A phenylalanine sits in a surface loop of our target, a bacterial ester cyclase, right next to a tryptophan. The starting nanobody gathered all three of its CDR loops around that ring. Every structure and effect described here is what a structure prediction model expects, and real binding may differ.

Here is the target: MSEAELRDFFQRYIDALNAHAFHRMTEFVHDELVMNGDPVTRKDIIAAMEGHTDAVPDFTWRVKDLAVDGDRVAARLFNRGTPAKEWFGVLPTGATIEYAEYAFHKVRDGRFYEMNYLIDTQAVERQLAV

And here is the starting nanobody: QVQLQESGGGLVQAGGSLRLSCTTSGFIDNIFGISWFRQAPGEEREFVGAIWRVTSKIDYADSVKGRFTISRDNAKNTFYLQMNSLKTEDTAVYYCAKALSPGTDVRSGGNKYWGQGTQVTVSS

Folding the sequences together gives this model.
């Protein structure tokens, strides 16, 4: 996959996430893959995303920076949402929560086979505590 | 490759104590929360308690409140269930489970990665 193709692939992936069209993960992730060192399935990822947006119906992922090298994508994301249900063990207050996410993903045969991410957990904790 | 492993189960007399361990092999930042469940023969899995990583909030089922304590050792990627004042009704296979997302209902069996379980048997 060329650099331009991988940038387009990542943007289409984020567009699918922001549409909350998680059934479209068949286009972006393999049936089995590794996420943060854990073996997972596409079904696990879909279920996690559905649970996340059930709790935070207005959740969005926004690409702030994107770098591509070979089969690898590095992204800095800005995530935002207003919880409507318990989220991270905290009942909703009506506050909108904003935080950075950093991702380093690998593509093989046109789909992610390895996904790595970290979120700014201190920012999330501070915003939920108030 | 096993990502969650329970240990510390065994046979104990009523009134006794056991400490279960749940060891994770991944990076600690990929853990939203850890739940403990138990399953007696012929019954559905029952929520025991949970700890959230980010907020450090801990929830317990009413049936174990005051007798069981959940704790965490970040240096060892390990979560503990300290079970005191054990009753014969506590006999079960105990599971730890990792929440798939921050919106996962920790009290339900859905949207979790499960360990293989450890047997706890409480004799009278």
């Amino acid at each position: 996959m060329s650099e331009a193709e991988l940038r387009d692939f990542f943007q289409r992936y984020i567009d699918a996430l922001n549409a909350h069209a998680f059934h479209r993960m068949t286009e972006f992730v393999h049936d089995e893959l590794v996420m943060n060192g854990d073996p997972v399935t596409r079904k696990d990822i879909i279920a996690a995303m559905e649970g996340h947006t059930d709790a935070v119906p207005d959740f969005t992922w926004r690409v702030k920076d994107l770098a591509v090298d070979g089969d690898r994508v590095a992204a800095r994301l800005f995530n935002r949402g207003t919880p409507a249900k318990e989220w991270f063990g905290v009942l909703p207050t009506g506050a909108t929560i904003e935080y950075a996410e950093y991702a380093f993903h690998k593509v093989r045969d046109g789909r992610f086979y390895e996904m790595n991410y970290l979120i700014d957990t201190q920012a999330v904790e501070r915003q939920l505590a108030v | 490759q096993v990502q969650l492993q329970e240990s510390g189960g065994g046979l104990v007399q009523a009134g006794g104590s056991l400490r279960l361990s749940c060891t994770t092999s991944g990076f600690i930042d990929n853990i939203f929360g850890i739940s403990w469940f138990r399953q007696a023969p012929g019954e559905e899995r029952e929520f025991v308690g949970a700890i959230w990583r980010v907020t450090s909030k801990i929830d317990y089922a009413d049936s174990v409140k005051g007798r069981f304590t959940i704790s965490r050792d970040n240096a060892k990627n390990t979560f503990y269930l300290q079970m005191n004042s054990l009753k014969t009704e506590d006999t079960a296979v105990y599971y730890c489970a990792k929440a798939l997302s921050p919106g996962t209902d920790v009290r339900s069996g859905g949207n979790k990665y499960w360990g293989q379980g450890t047997q706890v048997t409480v004799s009278s």

Numbering runs sequentially along each chain, with no antibody scheme, and edits always refer to the binder. That phenylalanine is target F88, and the binder's F32, W52, V54, T55 and P102 all leaned on it. Across the site, binder K98 formed a salt bridge with target D38.

## Mutant 1

G103H with T104V came out ahead in the prediction, and both were kept. Glycine had only grazed the target, whereas histidine lay against target A48, G51 and H52 and hydrogen-bonded to the H52 backbone. Position 104 made no lasting contact either way, but we cannot divide the credit.

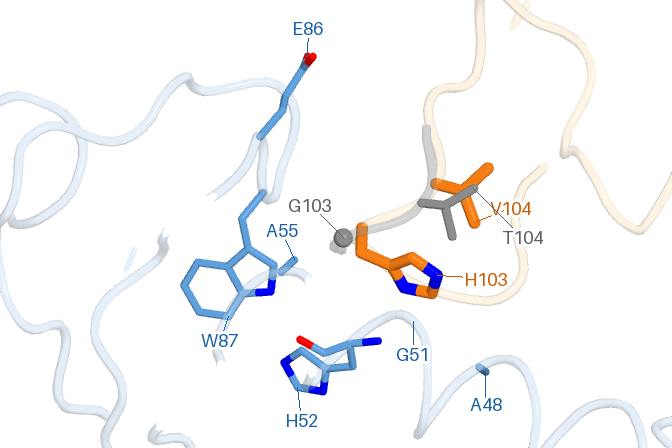
G103H and T104V near target A48, G51 and H52, with old side chains gray, new ones orange and target residues blue. Dashes in these pictures mark polar contacts in a single prediction; the discussion ignores those that don't recur across predictions.

## Mutant 2

S56D, H103Y, K112E and Y113A gave far lower predicted affinity than the best design so far. The pose shifted, the charge reversal at 112 removed a salt bridge to target D44, and alanine lost the tyrosine's contacts with target D38 and P39. Added acid probably suited this acidic patch poorly.

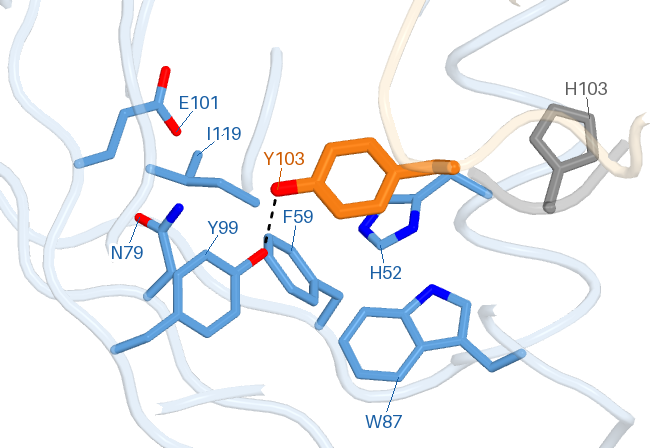
H103Y with target H52, W87 and Y99.

## Mutant 3

With V54L and N111G, the design fell far behind in the prediction. Leucine kept target F88 and E125 but lost T121 and V124, while position 111 stayed out of steady contact. The binder's F32 also left target F88, and its L100 and S101 left target A48, suggesting a wider loosening.

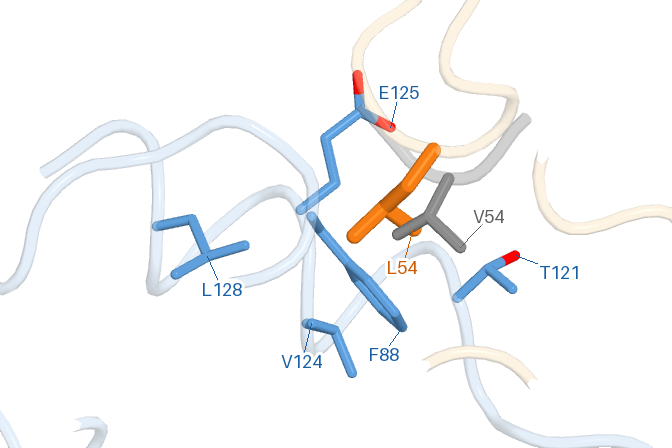
V54L among target F88, T121, V124 and E125.

## Mutant 4

P102D and Y113H lowered predicted affinity. Aspartate gave up the proline's packing on target W87 and its backbone hydrogen bond with F88; a charge was plausibly unwelcome among those rings. Histidine still touched target D38 but lost the hydrogen bond to the P39 backbone.

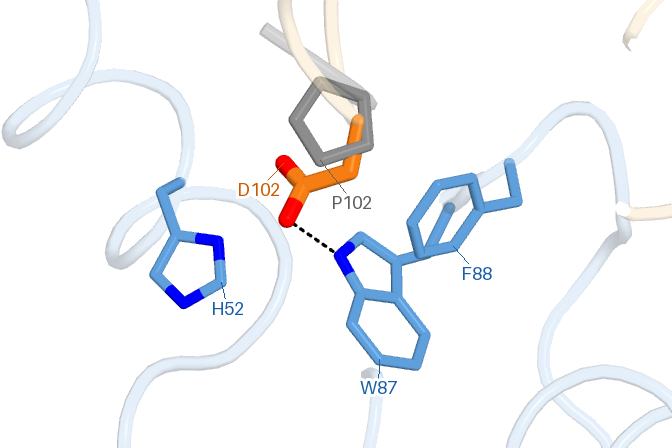
P102D beside target H52, W87 and F88.

## Mutant 5

W52V, V54T, K98H and H103S came out far behind in the prediction. The nanobody could not be placed reliably, so we have no new contacts to read. All four old residues had touched the target, including K98 with its salt bridge.

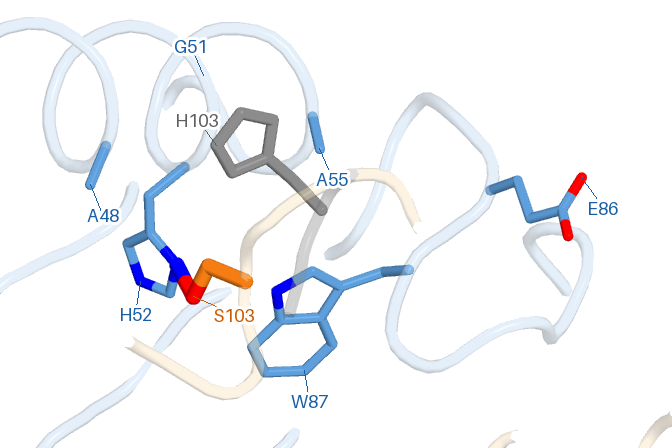
H103S with target A48, G51 and H52.

## Mutant 6

For V54Y with S101T, predicted affinity was much lower. Tyrosine kept target F88 and T121 but traded V124 and E125 for I119, perhaps because its ring needed more room. Threonine touched target A48 as serine had, though binder L100 lost that contact.

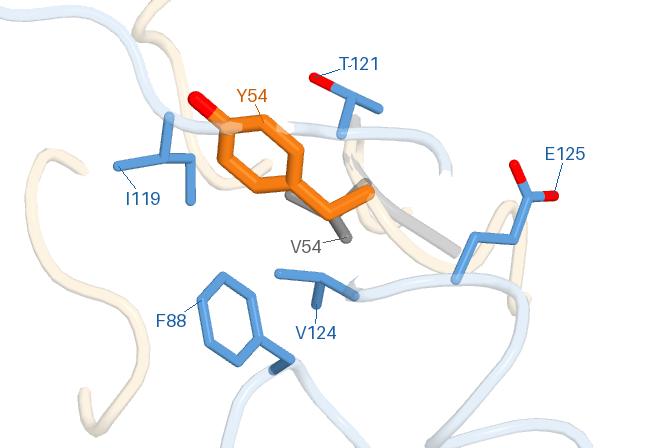
V54Y among target F88, I119 and T121.

## Mutant 7

V54L, H103G, G110K and N111G came out ahead in the prediction and became the best design so far. Leucine rested on target F88, E125 and V130, and binder S101 gained a hydrogen bond to the backbone of target A48. The other edited positions only brushed the surface.

Two of these edits had fared badly in mutant 3, so H103G, G110K or both made the difference. Perhaps glycine let CDR3 settle differently.

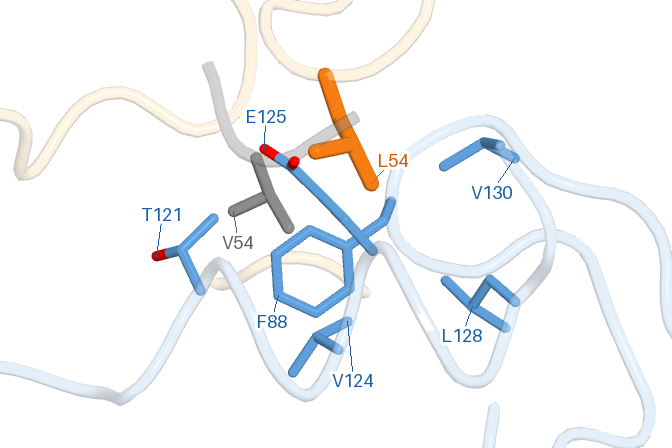
V54L with target F88, E125 and V130.

## Mutant 8

W52I and G111R made predicted affinity far lower. Isoleucine still met target F88 and G89 but no longer reached E86, and binder K57 lost its salt bridge to that glutamate. Arginine merely skimmed the target. The broad tryptophan ring may have organized this corner.

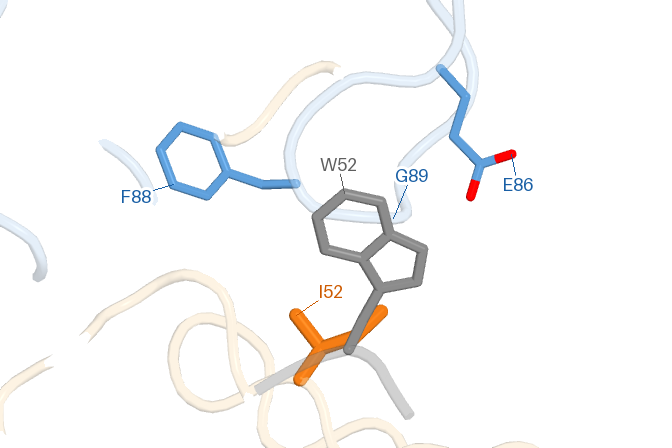
W52I beside target E86, F88 and G89.

## Mutant 9

T55F and K112Y came out about level in the prediction, and neither was kept. Threonine had made only glancing contact, while phenylalanine lay on target V90, E125, L128 and A129. Position 112 stayed marginal. Contacts lost by binder Q3 and L54 may have offset the new packing.

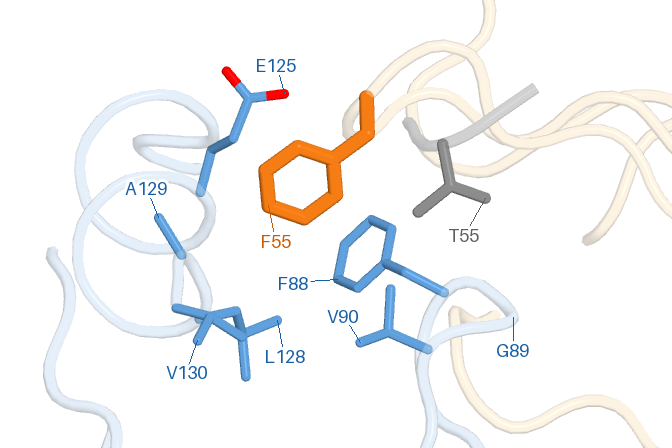
T55F with target V90, E125, L128 and A129.

## Mutant 10

After N30Y and W52V, predicted affinity was lower. Position 30 hardly touched target N36 with either residue. Valine kept only target G89, losing E86 and F88, so the missing tryptophan surface was the likelier cause.

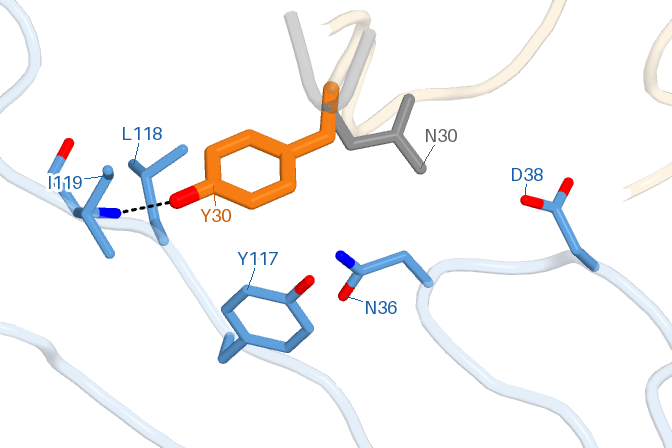
N30Y near target N36, D38 and Y117.

## Mutant 11

F27S and L100H landed far behind in the prediction. Serine lost the phenylalanine's contact with target N36. Histidine kept target D44 and gained a backbone hydrogen bond to Y117, but let go of V40. That bond apparently could not repay the loss of two nonpolar side chains.

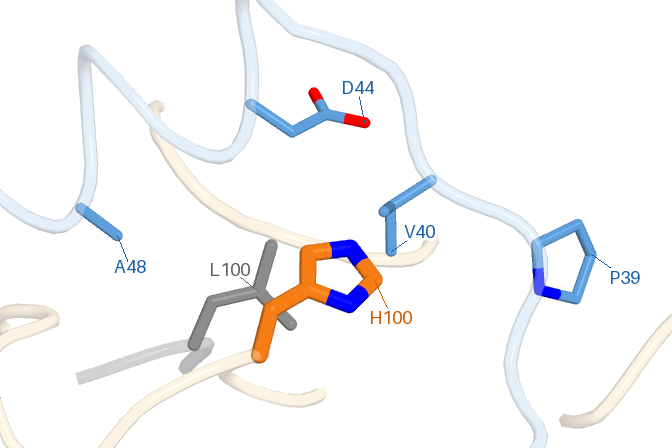
L100H near target V40, D44 and A48.

## Mutant 12

N30D, L54A, S56G and V104A gave lower predicted affinity. Aspartate hydrogen-bonded to target N36 but sat near the like charge of D38. The alanines lost target F88 and V130 at position 54, and target A48 at 104. Repulsion and thinner packing may both have contributed.

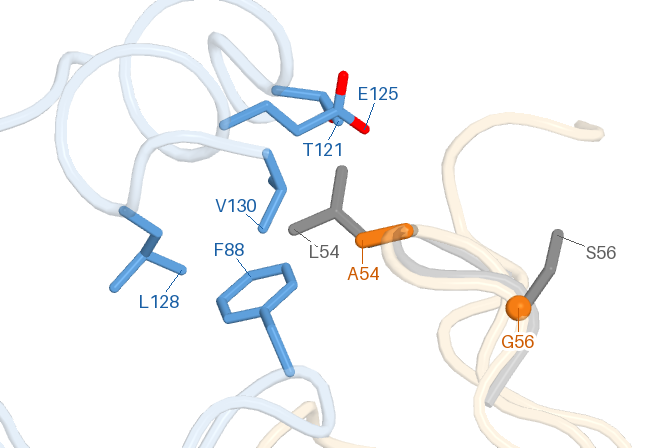
L54A and S56G with target F88, E125 and V130.

## Mutant 13

L54R with G103Q fell well behind in the prediction, by a large margin. No trustworthy pose emerged to explain it. A charge beside target F88 may have been costly, as may a side chain where glycine had skirted the target helix.

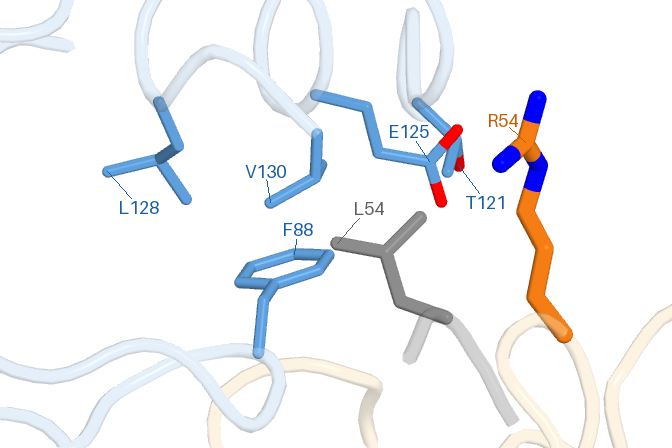
L54R with target F88, E125 and V130.

## Mutant 14

G33A and A99L raised predicted affinity, and both joined the best design so far. Neither position held the target before or after, so contacts did not explain the gain. The larger side chains may have braced the binder's loops from within.

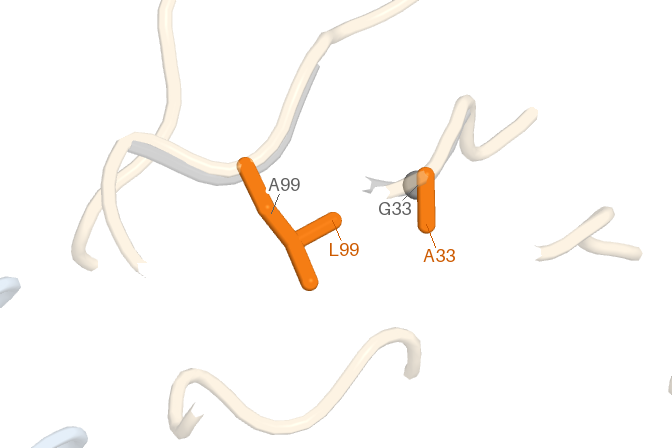
G33A and A99L, with no target residue close enough to draw.

## Mutant 15

N30P, W52V, L54F and P102Y left predicted affinity much lower. In a shifted pose, phenylalanine added target T121 and V124, but valine lost target E86 and G89. Tyrosine kept only target H52, giving up the proline's grip on W87 and F88, which probably mattered.

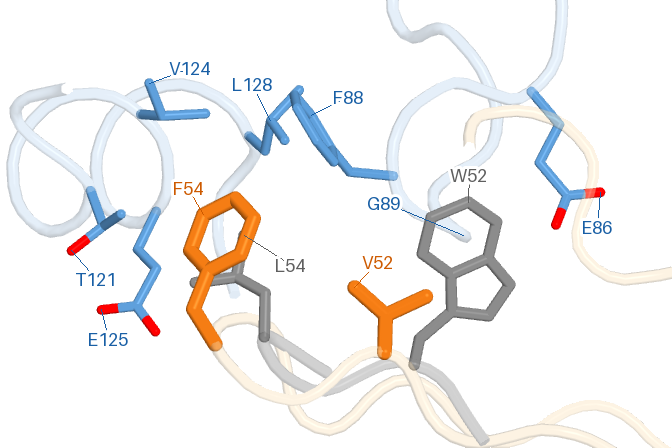
L54F and W52V among target E86, F88, G89 and E125.

## Mutant 16

W52V, L100F, G103R and G111D trailed far behind in the prediction. Without a dependable pose, the cause stayed open. The edits removed a ring from the target's F88 loop, enlarged the side chain facing its V40, and replaced two flexible glycines with charged residues.

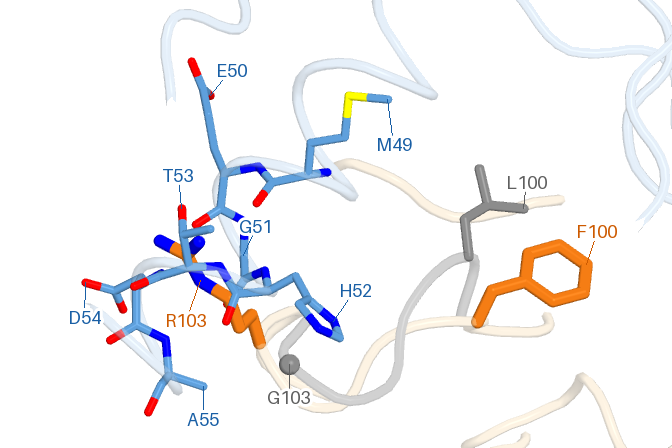
G103R and L100F laid onto the earlier design's pose, near target G51, H52 and A55.

## Mutant 17

With L54A and G103P, predicted affinity was far lower. Alanine again lost target F88. The new proline took over the backbone hydrogen bond to F88 from binder P102, which also left target W87, as though the loop had slipped by one residue.

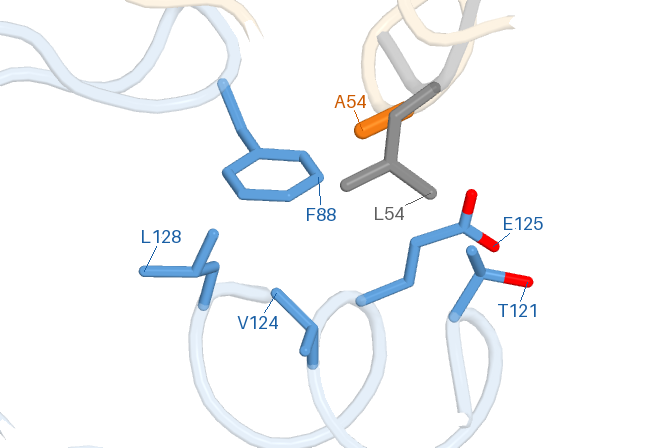
L54A near target F88, T121 and E125.

## Mutant 18

F32N and G111N came out far behind in the prediction. Asparagine at 32 no longer reached target F88, while 111 remained at the fringe. Binder L100, V104 and Y113 lost packing too, so the cost could have come from the missing ring, a disturbed CDR3, or both.

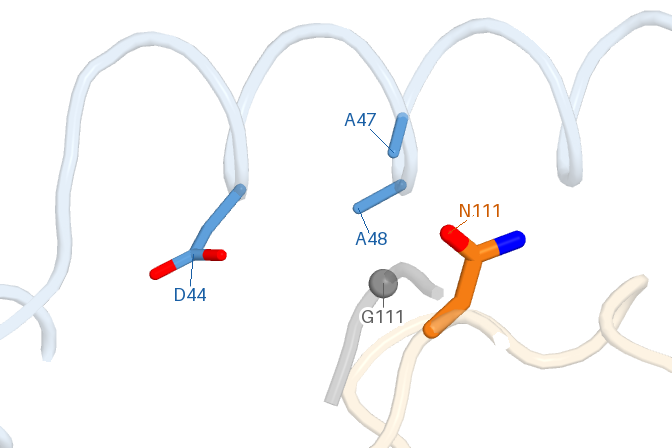
G111N near target D44, A47 and A48.

## What this target wants

Mutant 14 was the best overall, far ahead of the start in the prediction and with a confidently modelled interface. It carried G33A, V54L, A99L, T104V, G110K and N111G.

Here is its sequence: QVQLQESGGGLVQAGGSLRLSCTTSGFIDNIFAISWFRQAPGEEREFVGAIWRLTSKIDYADSVKGRFTISRDNAKNTFYLQMNSLKTEDTAVYYCAKLLSPGVDVRSGKGKYWGQGTQVTVSS

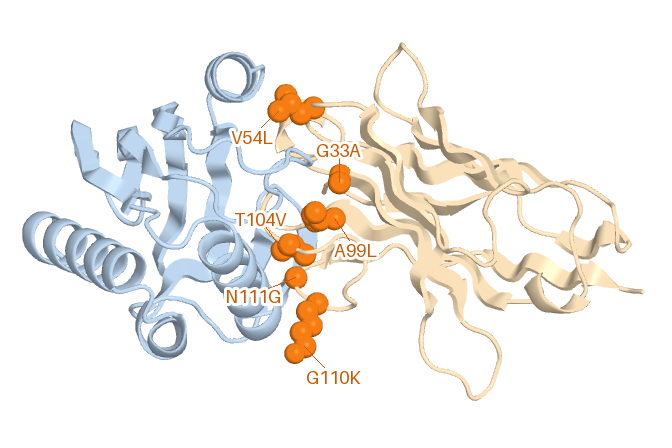
The final complex, with the target pale blue, the binder pale orange and side chains that differ from the start as orange spheres.

So what should we take away? The predictions favor a nonpolar collar around target F88: aromatic rings at binder 32 and 52, a medium aliphatic side chain at 54, and proline at 102 with its backbone hydrogen bond. They favor binder L100, S101 and V104 along the target's stretch from V40 to H52, and binder Y113 against target D38 and P39. Lysines at binder 57 and 98 pair with target E86 and D38, while alanine at binder 33 and leucine at 99 help as a pair without steady contact.

Because edits came in groups, these preferences are inferences, and an edit's value can depend on its company. Still, the predictions argue against shrinking the rings around target F88, replacing binder P102, making binder 54 tiny, aromatic or charged, and bringing acids near target D38 and D44.